# Mutations in a nanobody designed against an alphaproteobacterial lipoprotein

The target was a lipoprotein from Alphaproteobacteria, with the sequence: MEIAMKPYAAIALFTALSIIAGCAPSQERFLAAREVLRGSEKARQYALSACVKKLSSAKDLKAGAILMDTSEKRAPRLACSRIVEAIRSRRLQYSDLVKLEQGRITPEMVKMIQGR

The starting nanobody, numbered sequentially like the target, was: DVQLVESGGGLVQAGGSLGLSCAASGTISRIIVMGWYRQAPGKQREMVATSIGGVLTRYADSAKGRFTISRDNAKNTVYLQMNSLKPEDTAVYYCNYLIPTRSGNINEYWGQGTQVTVSS

This is the structural model for those sequences.
């Protein structure tokens, strides 16, 4: 169990970090990450923690804080929790990642990151 | 209601420059995303430049180094300065604003477009 979960947790973490970097993972990796996040609280916590570390050092942290109407200190955890939950709950679809990679920002993406 | 009006399009020779502007009319709240998109004949509309929260600017690879987005929040206006224009920049250019409502929704507005034609 523990050995098998480590490879799956790494897959979920890598996929979440790719999304944060603005890169679309393959559809297969995205769907695998979703299933791992749906089935494992430990995987969700690993993905959240890694996401927070990545976003806390991001150059565009201020823009994210403004978009979410929160402080720069709070923004990484809020954004990361919302992204992980949106993947787990199927609110964030692979087609949204394709749009984001193409530079499209939709009202639905803004509402998701704002917790609406 | 909010209406977006683009201006500044026209015909220009390759290597030339053109400045686009987009002004929002009506009573509006803080604009959270302003952007420029373009659509060439037979192609999908694509992002050219976006300004997010007034602090993050993103450009398409084809625009980097040649185009500059800027905004005047007091006038609810976004600008696109286009330098070193190429025939492949020929397209209808559209501005796009995302504006929050009092109910917490986000409304999306598009201008009607302005034609930019770059002759060789």
């Amino acid at each position: 169990m523990e050995i098998a979960m480590k490879p799956y947790a790494a897959i979920a973490l890598f996929t979440a970090l790719s999304i944060i970097a603005g890169c679309a993972p393959s559809q297969e990796r995205f769907l695998a990450a979703r299933e791992v996040l749906r089935g494992s609280e430990k995987a969700r916590q690993y993905a959240l923690s890694a996401c927070v570390k990545k976003l806390s050092s991001a150059k565009d942290l201020k823009a994210g804080a403004i978009l979410m109407d929160t402080s720069e200190k709070r923004a990484p955890r809020l954004a990361c929790s919302r992204i992980v939950e949106a993947i787990r709950s199927r609110r964030l679809q692979y087609s949204d990642l394709v749009k984001l990679e193409q530079g499209r920002i939709t009202p639905e993406m803004v509402k998701m990151i704002q917790g609406r | 209601d909010v209406q977006l009006v683009e201006s500044g399009g026209g015909l220009v020779q390759a290597g030339g420059s053109l400045g686009l502007s987009c002004a929002a009319s009506g009573t509006i709240s803080r604009i959270i995303v302003m952007g420029w998109y373009r659509q060439a004949p037979g192609k999908q509309r694509e992002m050219v430049a976006t300004s997010i929260g007034g602090v993050l600017t993103r450009y398409a690879d084809s625009a980097k180094g040649r185009f500059t987005i800027s905004r005047d929040n007091a006038k609810n206006t976004v600008y696109l300065q286009m330098n070193s224009l190429k025939p492949e920049d020929t397209a209808v250019y559209y501005c796009n604003y995302l504006i929050p409502t009092r109910s917490g929704n986000i409304n999306e507005y598009w201008g009607q477009g302005t034609q930019v034609t770059v002759s060789s």

All structures and effects on binding were computed rather than measured, with each outcome judged from a predicted interface.

(1) The binder mutations examined first were I52R and L56I: predicted binding worsened sharply. In CDR2, I52 had packed against target I105, and L56 against target D60 and A63. The mutant could not be placed reliably, and the starting design remained the running best. A charged arginine may have suited the hydrophobic I105 poorly, but the two mutations were not separated.

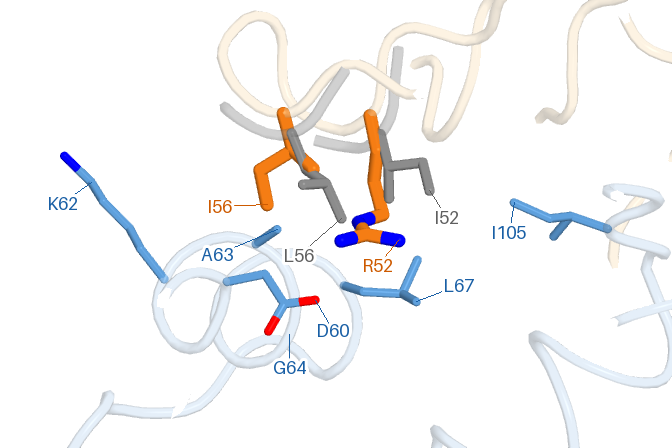
I52R and L56I laid onto the earlier pose near target D60, A63 and I105, with old side chains gray, new ones orange and target residues blue. The close-ups each come from a single predicted structure, whose polar contacts are dashed; only those that persist from model to model count as bonds in the text.

(2) Against the running best, R58M with E108D likely lost on binding. R58 in CDR2 had only grazed the target, whereas E108 in CDR3 had formed a salt bridge with target R104 and rested on target P107. The mutant's pose was uncertain, and it was dropped. Aspartate keeps the charge but is shorter, so it may have fallen short of the arginine, although R58M could also have contributed.

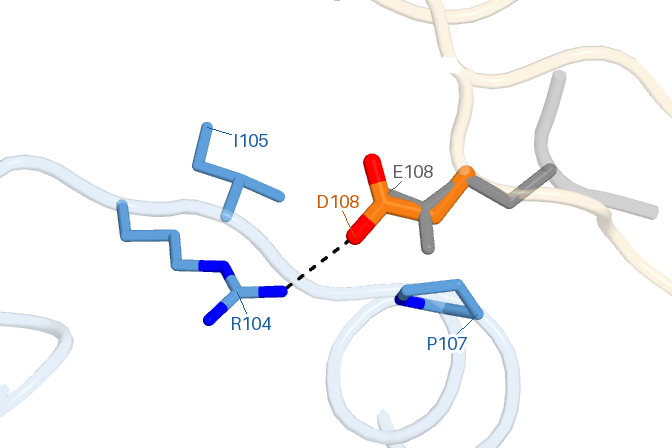
E108D beside target R104, I105 and P107.

(3) Predicted binding strength for the R30L and N105G mutant seemed lower than for the running best. R30 in CDR1 had made no lasting contact, and N105 in CDR3 had merely brushed target K111 and R116. No dependable pose emerged, and such faint contacts did not explain the loss. Neither mutation was kept.

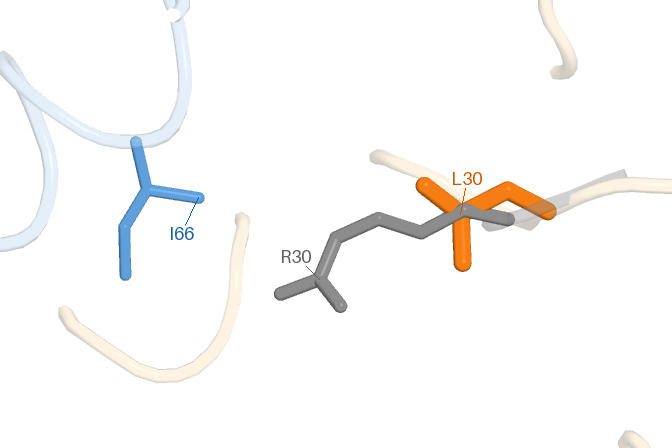
R30L laid onto the earlier pose near target I66.

(4) With R58K and G104E in place, predicted binding rose, and this mutant became the running best. K58 gave up the arginine's glancing contacts with target L100, G103 and I105. In CDR3, E104 kept the backbone hydrogen bond that glycine had made to target R116. An acid near that arginine may have been favorable, but no new contact accounted for the gain.

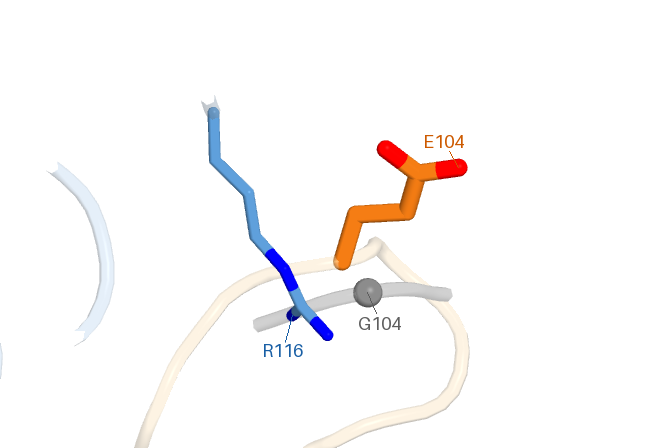
G104E beside target R116.

(5) The mutations examined here were L98M and P100V, both in CDR3: predicted binding improved, and both were carried forward. L98 had packed on target I105 and P107, and the longer, flexible methionine also reached target T106 and V110. Neither proline nor valine at binder position 100 made a steady contact. Binder I52 gained packing on target A63, and binder I106 on target R116. The broader packing plausibly outweighed a lost hydrogen bond from binder N105 to target K111 and the approach of binder E104 to the like-charged target D69.

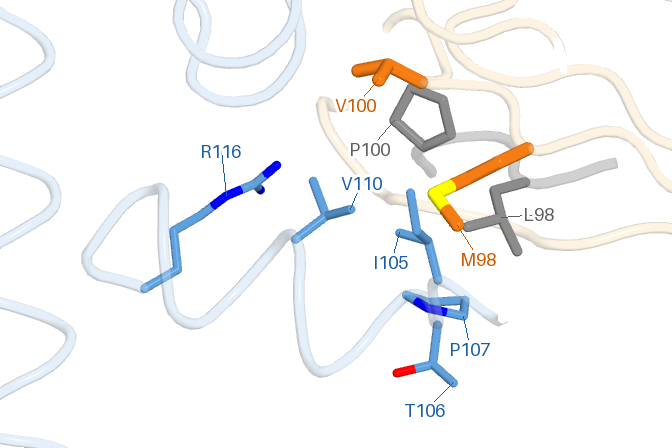
L98M and P100V with target I105, T106, P107, V110 and R116.

(6) Against the running best, R30Y with M98F likely lost heavily on binding, and the pair was discarded. R30 had by then formed a salt bridge with target D69, while M98 lay across target I105, T106, P107 and V110. The mutant had no convincing pose. Either the missing charge or a rigid ring in the methionine's space could have been responsible.

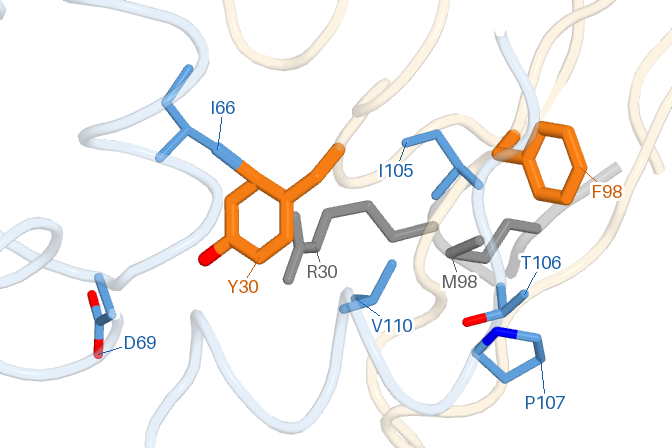
M98F and R30Y with target I66, D69, I105, P107 and V110.

(7) Predicted binding strength for the L56K and E104I mutant seemed far lower than for the running best, which stood. L56 had packed on target D60 and A63. E104 had sat near target D69, with a backbone hydrogen bond to target R116. Exchanging a hydrophobic residue for a charged one at the first site, and the reverse at the second, left no trustworthy pose and no way to apportion the loss.

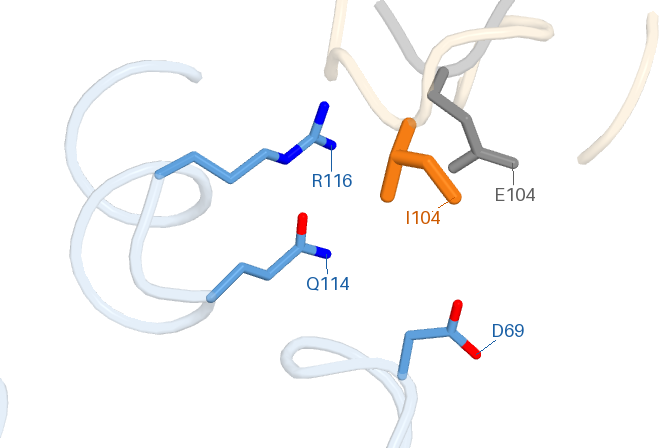
E104I laid onto the earlier pose near target D69, Q114 and R116.

(8) With I32E in place, predicted binding fell steeply, and the mutation was rejected. I32 in CDR1 had packed against L67 on a target helix, and the mutant could not be positioned with confidence. A carboxylate is costly to strip of water, and a leucine neighbor probably offered it nothing in return.

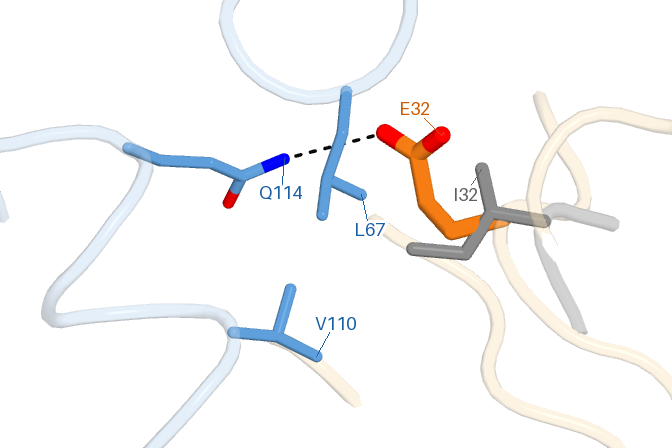
I32E near target L67, V110 and Q114.

(9) The mutation examined here was T50S: predicted binding held, and the running best was unchanged. T50 in CDR2 had just skimmed target G103. Serine made no steady contact, and binder I52 lost its packing on target A63. The threonine's methyl group apparently mattered little in this pose.

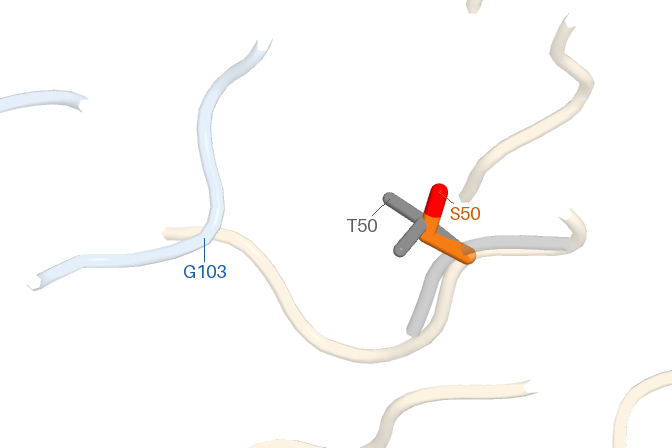
T50S near target G103.

(10) Against the running best, V55I likely lost by a wide margin on binding and was set aside. V55 in CDR2 had nestled against the helical target residues K62, A63 and I66, whereas the mutant's placement was unresolved. Isoleucine adds only one carbon, which suggested that the site had little room to spare.

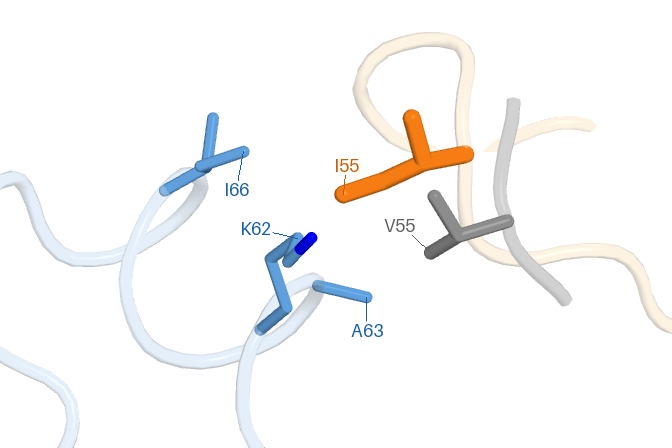
V55I beside target K62, A63 and I66.

(11) Predicted binding strength for the V33A and E108W mutant seemed much lower than for the running best, and neither mutation was retained. V33 in CDR1 had lightly touched target L67, while E108 had paired with target R104 and packed on target P107. No credible pose remained. A bulky, neutral tryptophan cannot form that salt bridge, making it the likelier cause, though not an isolated one.

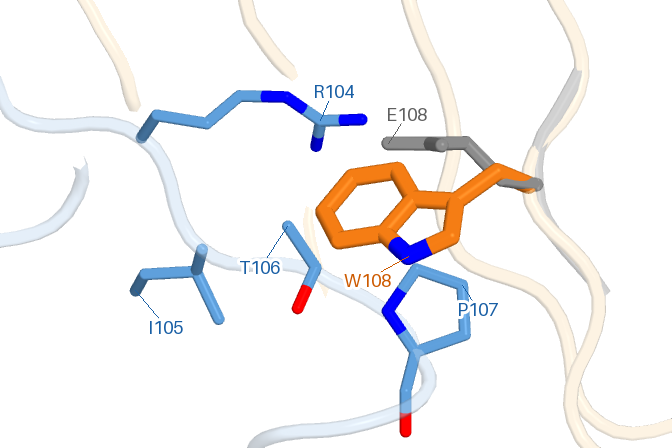
E108W laid onto the earlier pose near target R104 and P107.

(12) With I32T in place, predicted binding fell sharply, leaving the running best as it was. Threonine is branched like the isoleucine that had packed on target L67, but smaller and more polar, and it yielded no reliable pose. Together with I32E, this suggested that the site needed a substantial hydrophobic side chain.

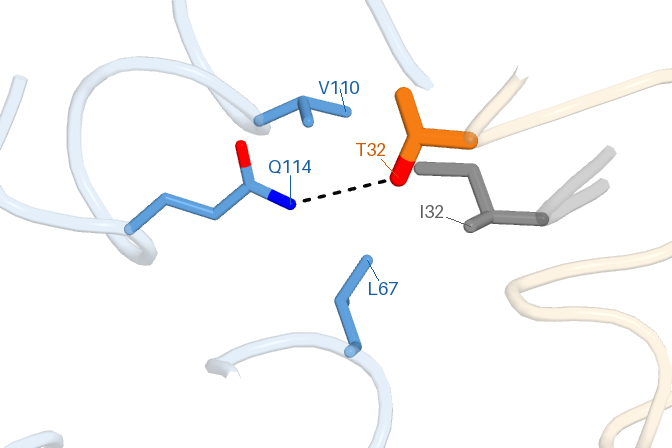
I32T near target L67, V110 and Q114.

(13) The mutation examined here was E108M: predicted binding worsened greatly, and glutamate was kept. Methionine is similar in length and could in principle have packed on target P107, yet the mutant's pose was indeterminate. This single change pointed to the salt bridge with target R104 as the important feature, in keeping with the aspartate and tryptophan mutants.

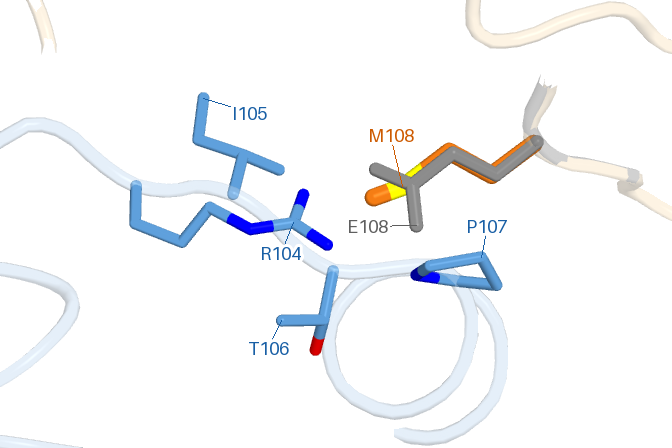
E108M laid onto the earlier pose near target R104 and P107.

(14) Against the running best, G53L likely won on binding and took its place. G53 in CDR2 had scarcely reached target I66, whereas leucine packed on target A63 and L67, probably filling vacant space beside the helix. The pose also shifted. Binder R30 settled on target I66, and binder T50 packed on target G103 and hydrogen-bonded to its backbone. In exchange, framework residues Y37 and M47 lost their packing on target R104 and G103, respectively, and binder I52 left target A63.

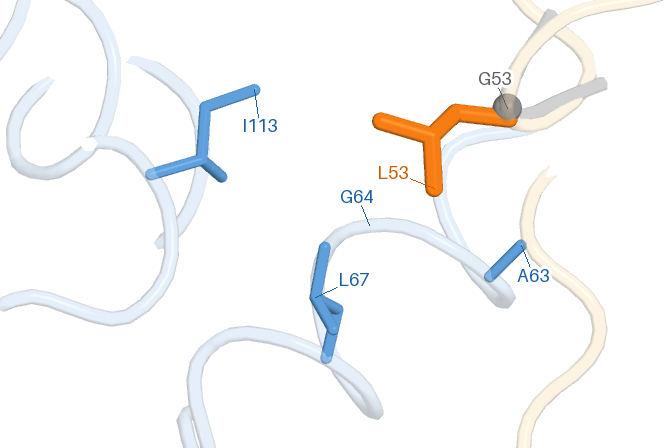
G53L near target A63, G64, L67 and I113, with the old binder laid onto the new pose.

(15) Predicted binding strength for the E104Y mutant seemed lower than for the running best, which was retained. E104 had made a hydrogen bond to target Q114 and a backbone one to target R116, but tyrosine only packed against them. Binder K58 gained a salt bridge with target E101, while binder L56 lost target G22 and L100, and binder I106 lost target K111. Ring packing appeared to be a poor substitute for the polar contacts.

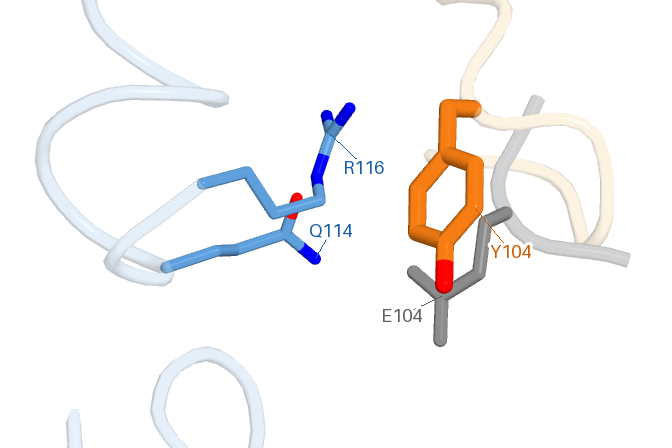
E104Y beside target Q114 and R116.

(16) With I31V and I52T in place, predicted binding fell steeply, and both were abandoned. Valine at position 31 in CDR1 grazed target A63 just as isoleucine had. T52, however, only brushed target G103 and I105, where I52 had packed, and binder T50 lost its hydrogen bond to the G103 backbone. New packing of binder I32 on target I105 and binder K58 on target G22 did not compensate. The smaller, polar residue at position 52 was the more probable cause.

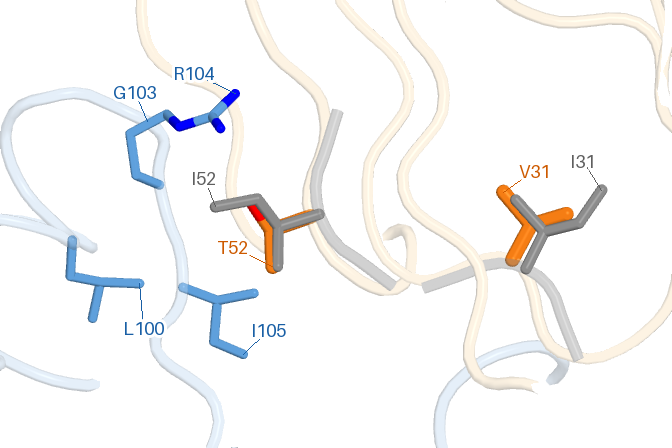
I52T and I31V with target L100, G103, R104 and I105.

(17) The mutation examined here was L53F: predicted binding worsened, so leucine stayed. The ring kept target L67 and reached target I105 and I113, but gave up target A63. Binder K58 gained contacts with target G22 and E101, while binder E104 lost its backbone hydrogen bond to target R116 and binder I106 left target K111. The extra bulk may have nudged CDR3 out of position.

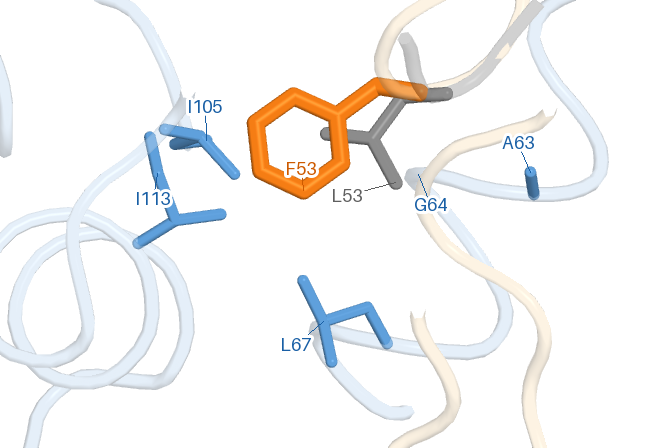
L53F among target A63, L67, I105 and I113.

(18) Against the running best, E104G likely lost on binding and was not adopted. The restored glycine made neither the glutamate's hydrogen bond to target Q114 nor its backbone bond to target R116, which it barely reached. Binder I106 again left target K111. As with tyrosine, the result suggested that glutamate helped hold this part of CDR3 against the target's C-terminal end.

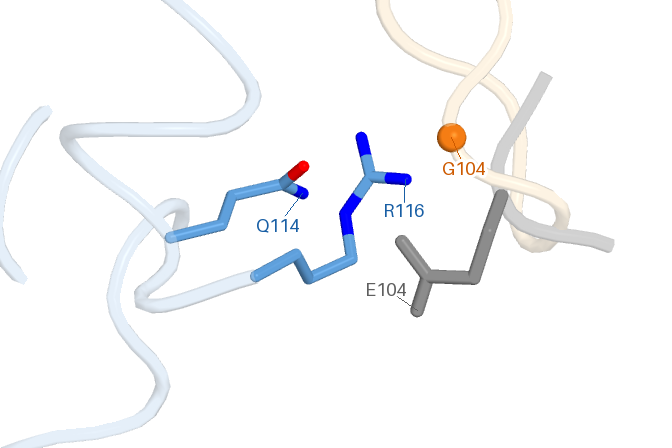
E104G near target Q114 and R116.

(19) Predicted binding strength for the L56I mutant seemed higher than for the running best, and the mutation was kept. In the shifted pose, L56 had packed on target A21, G22 and L100, and isoleucine added target I20, perhaps because its earlier branch point fitted better. Binder I52 also gained target R104. Binder V55 lost target A58, binder I106 lost target K111, and binder E104 lost its backbone bond to target R116. The result cast suspicion on I52R in the first mutant, although the pose and surrounding sequence had since changed.

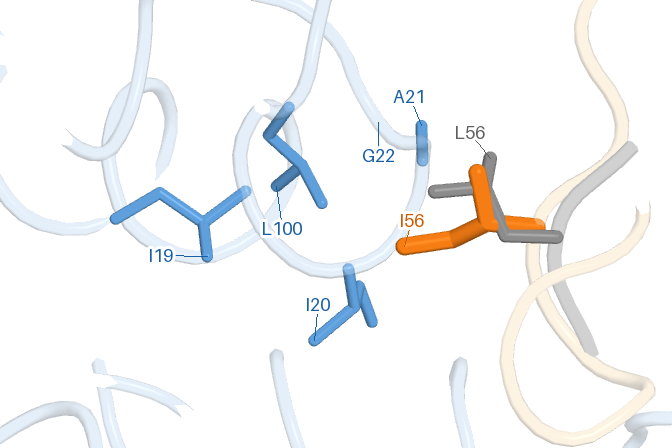
L56I beside target I19, I20, A21, G22 and L100.

The best design overall carried G53L, L56I, R58K, L98M, P100V and G104E. It had a confidently modelled interface and was predicted to bind far better than the starting nanobody.

Its sequence was: DVQLVESGGGLVQAGGSLGLSCAASGTISRIIVMGWYRQAPGKQREMVATSILGVITKYADSAKGRFTISRDNAKNTVYLQMNSLKPEDTAVYYCNYMIVTRSENINEYWGQGTQVTVSS

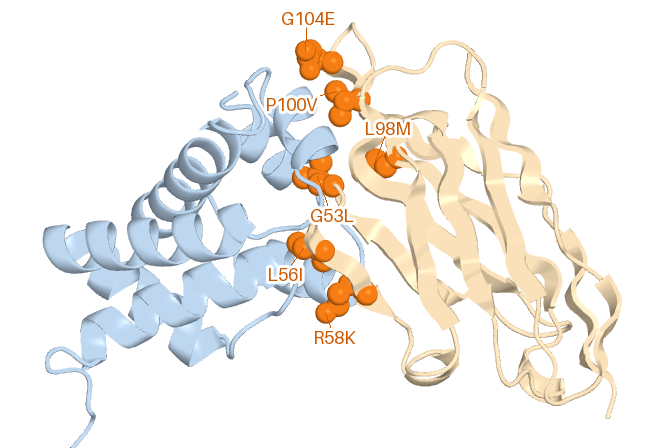
The final complex, with the target pale blue, the binder pale orange and side chains that differ from the start as orange spheres.

The predictions favored a hydrophobic center with carefully sized side chains. Binder I32, L53 and V100 gathered on target L67, while I52 and M98 covered target I105. Binder I106 lay on target P107 and V110, V55 on target L55, and I56 on target I20, A21, G22 and L100. Leucine was preferred to glycine or phenylalanine at binder position 53, and isoleucine to leucine at 56 in the final pose.

Around this center, the predictions favored glutamates facing the target's arginines. In the final model, binder E108 paired with target R104, and binder E104 paired with target R116 and hydrogen-bonded to target Q114. Binder Y37, T50, K58 and N73 added hydrogen bonds to target R104, the G103 backbone, the G22 backbone and D60, respectively.

The predictions argued against polar or charged residues at binder position 32 and probably 52, and against replacing either glutamate with a neutral residue. They also disfavored added bulk beyond leucine at 53 and, at least in the earlier pose, beyond valine at 55.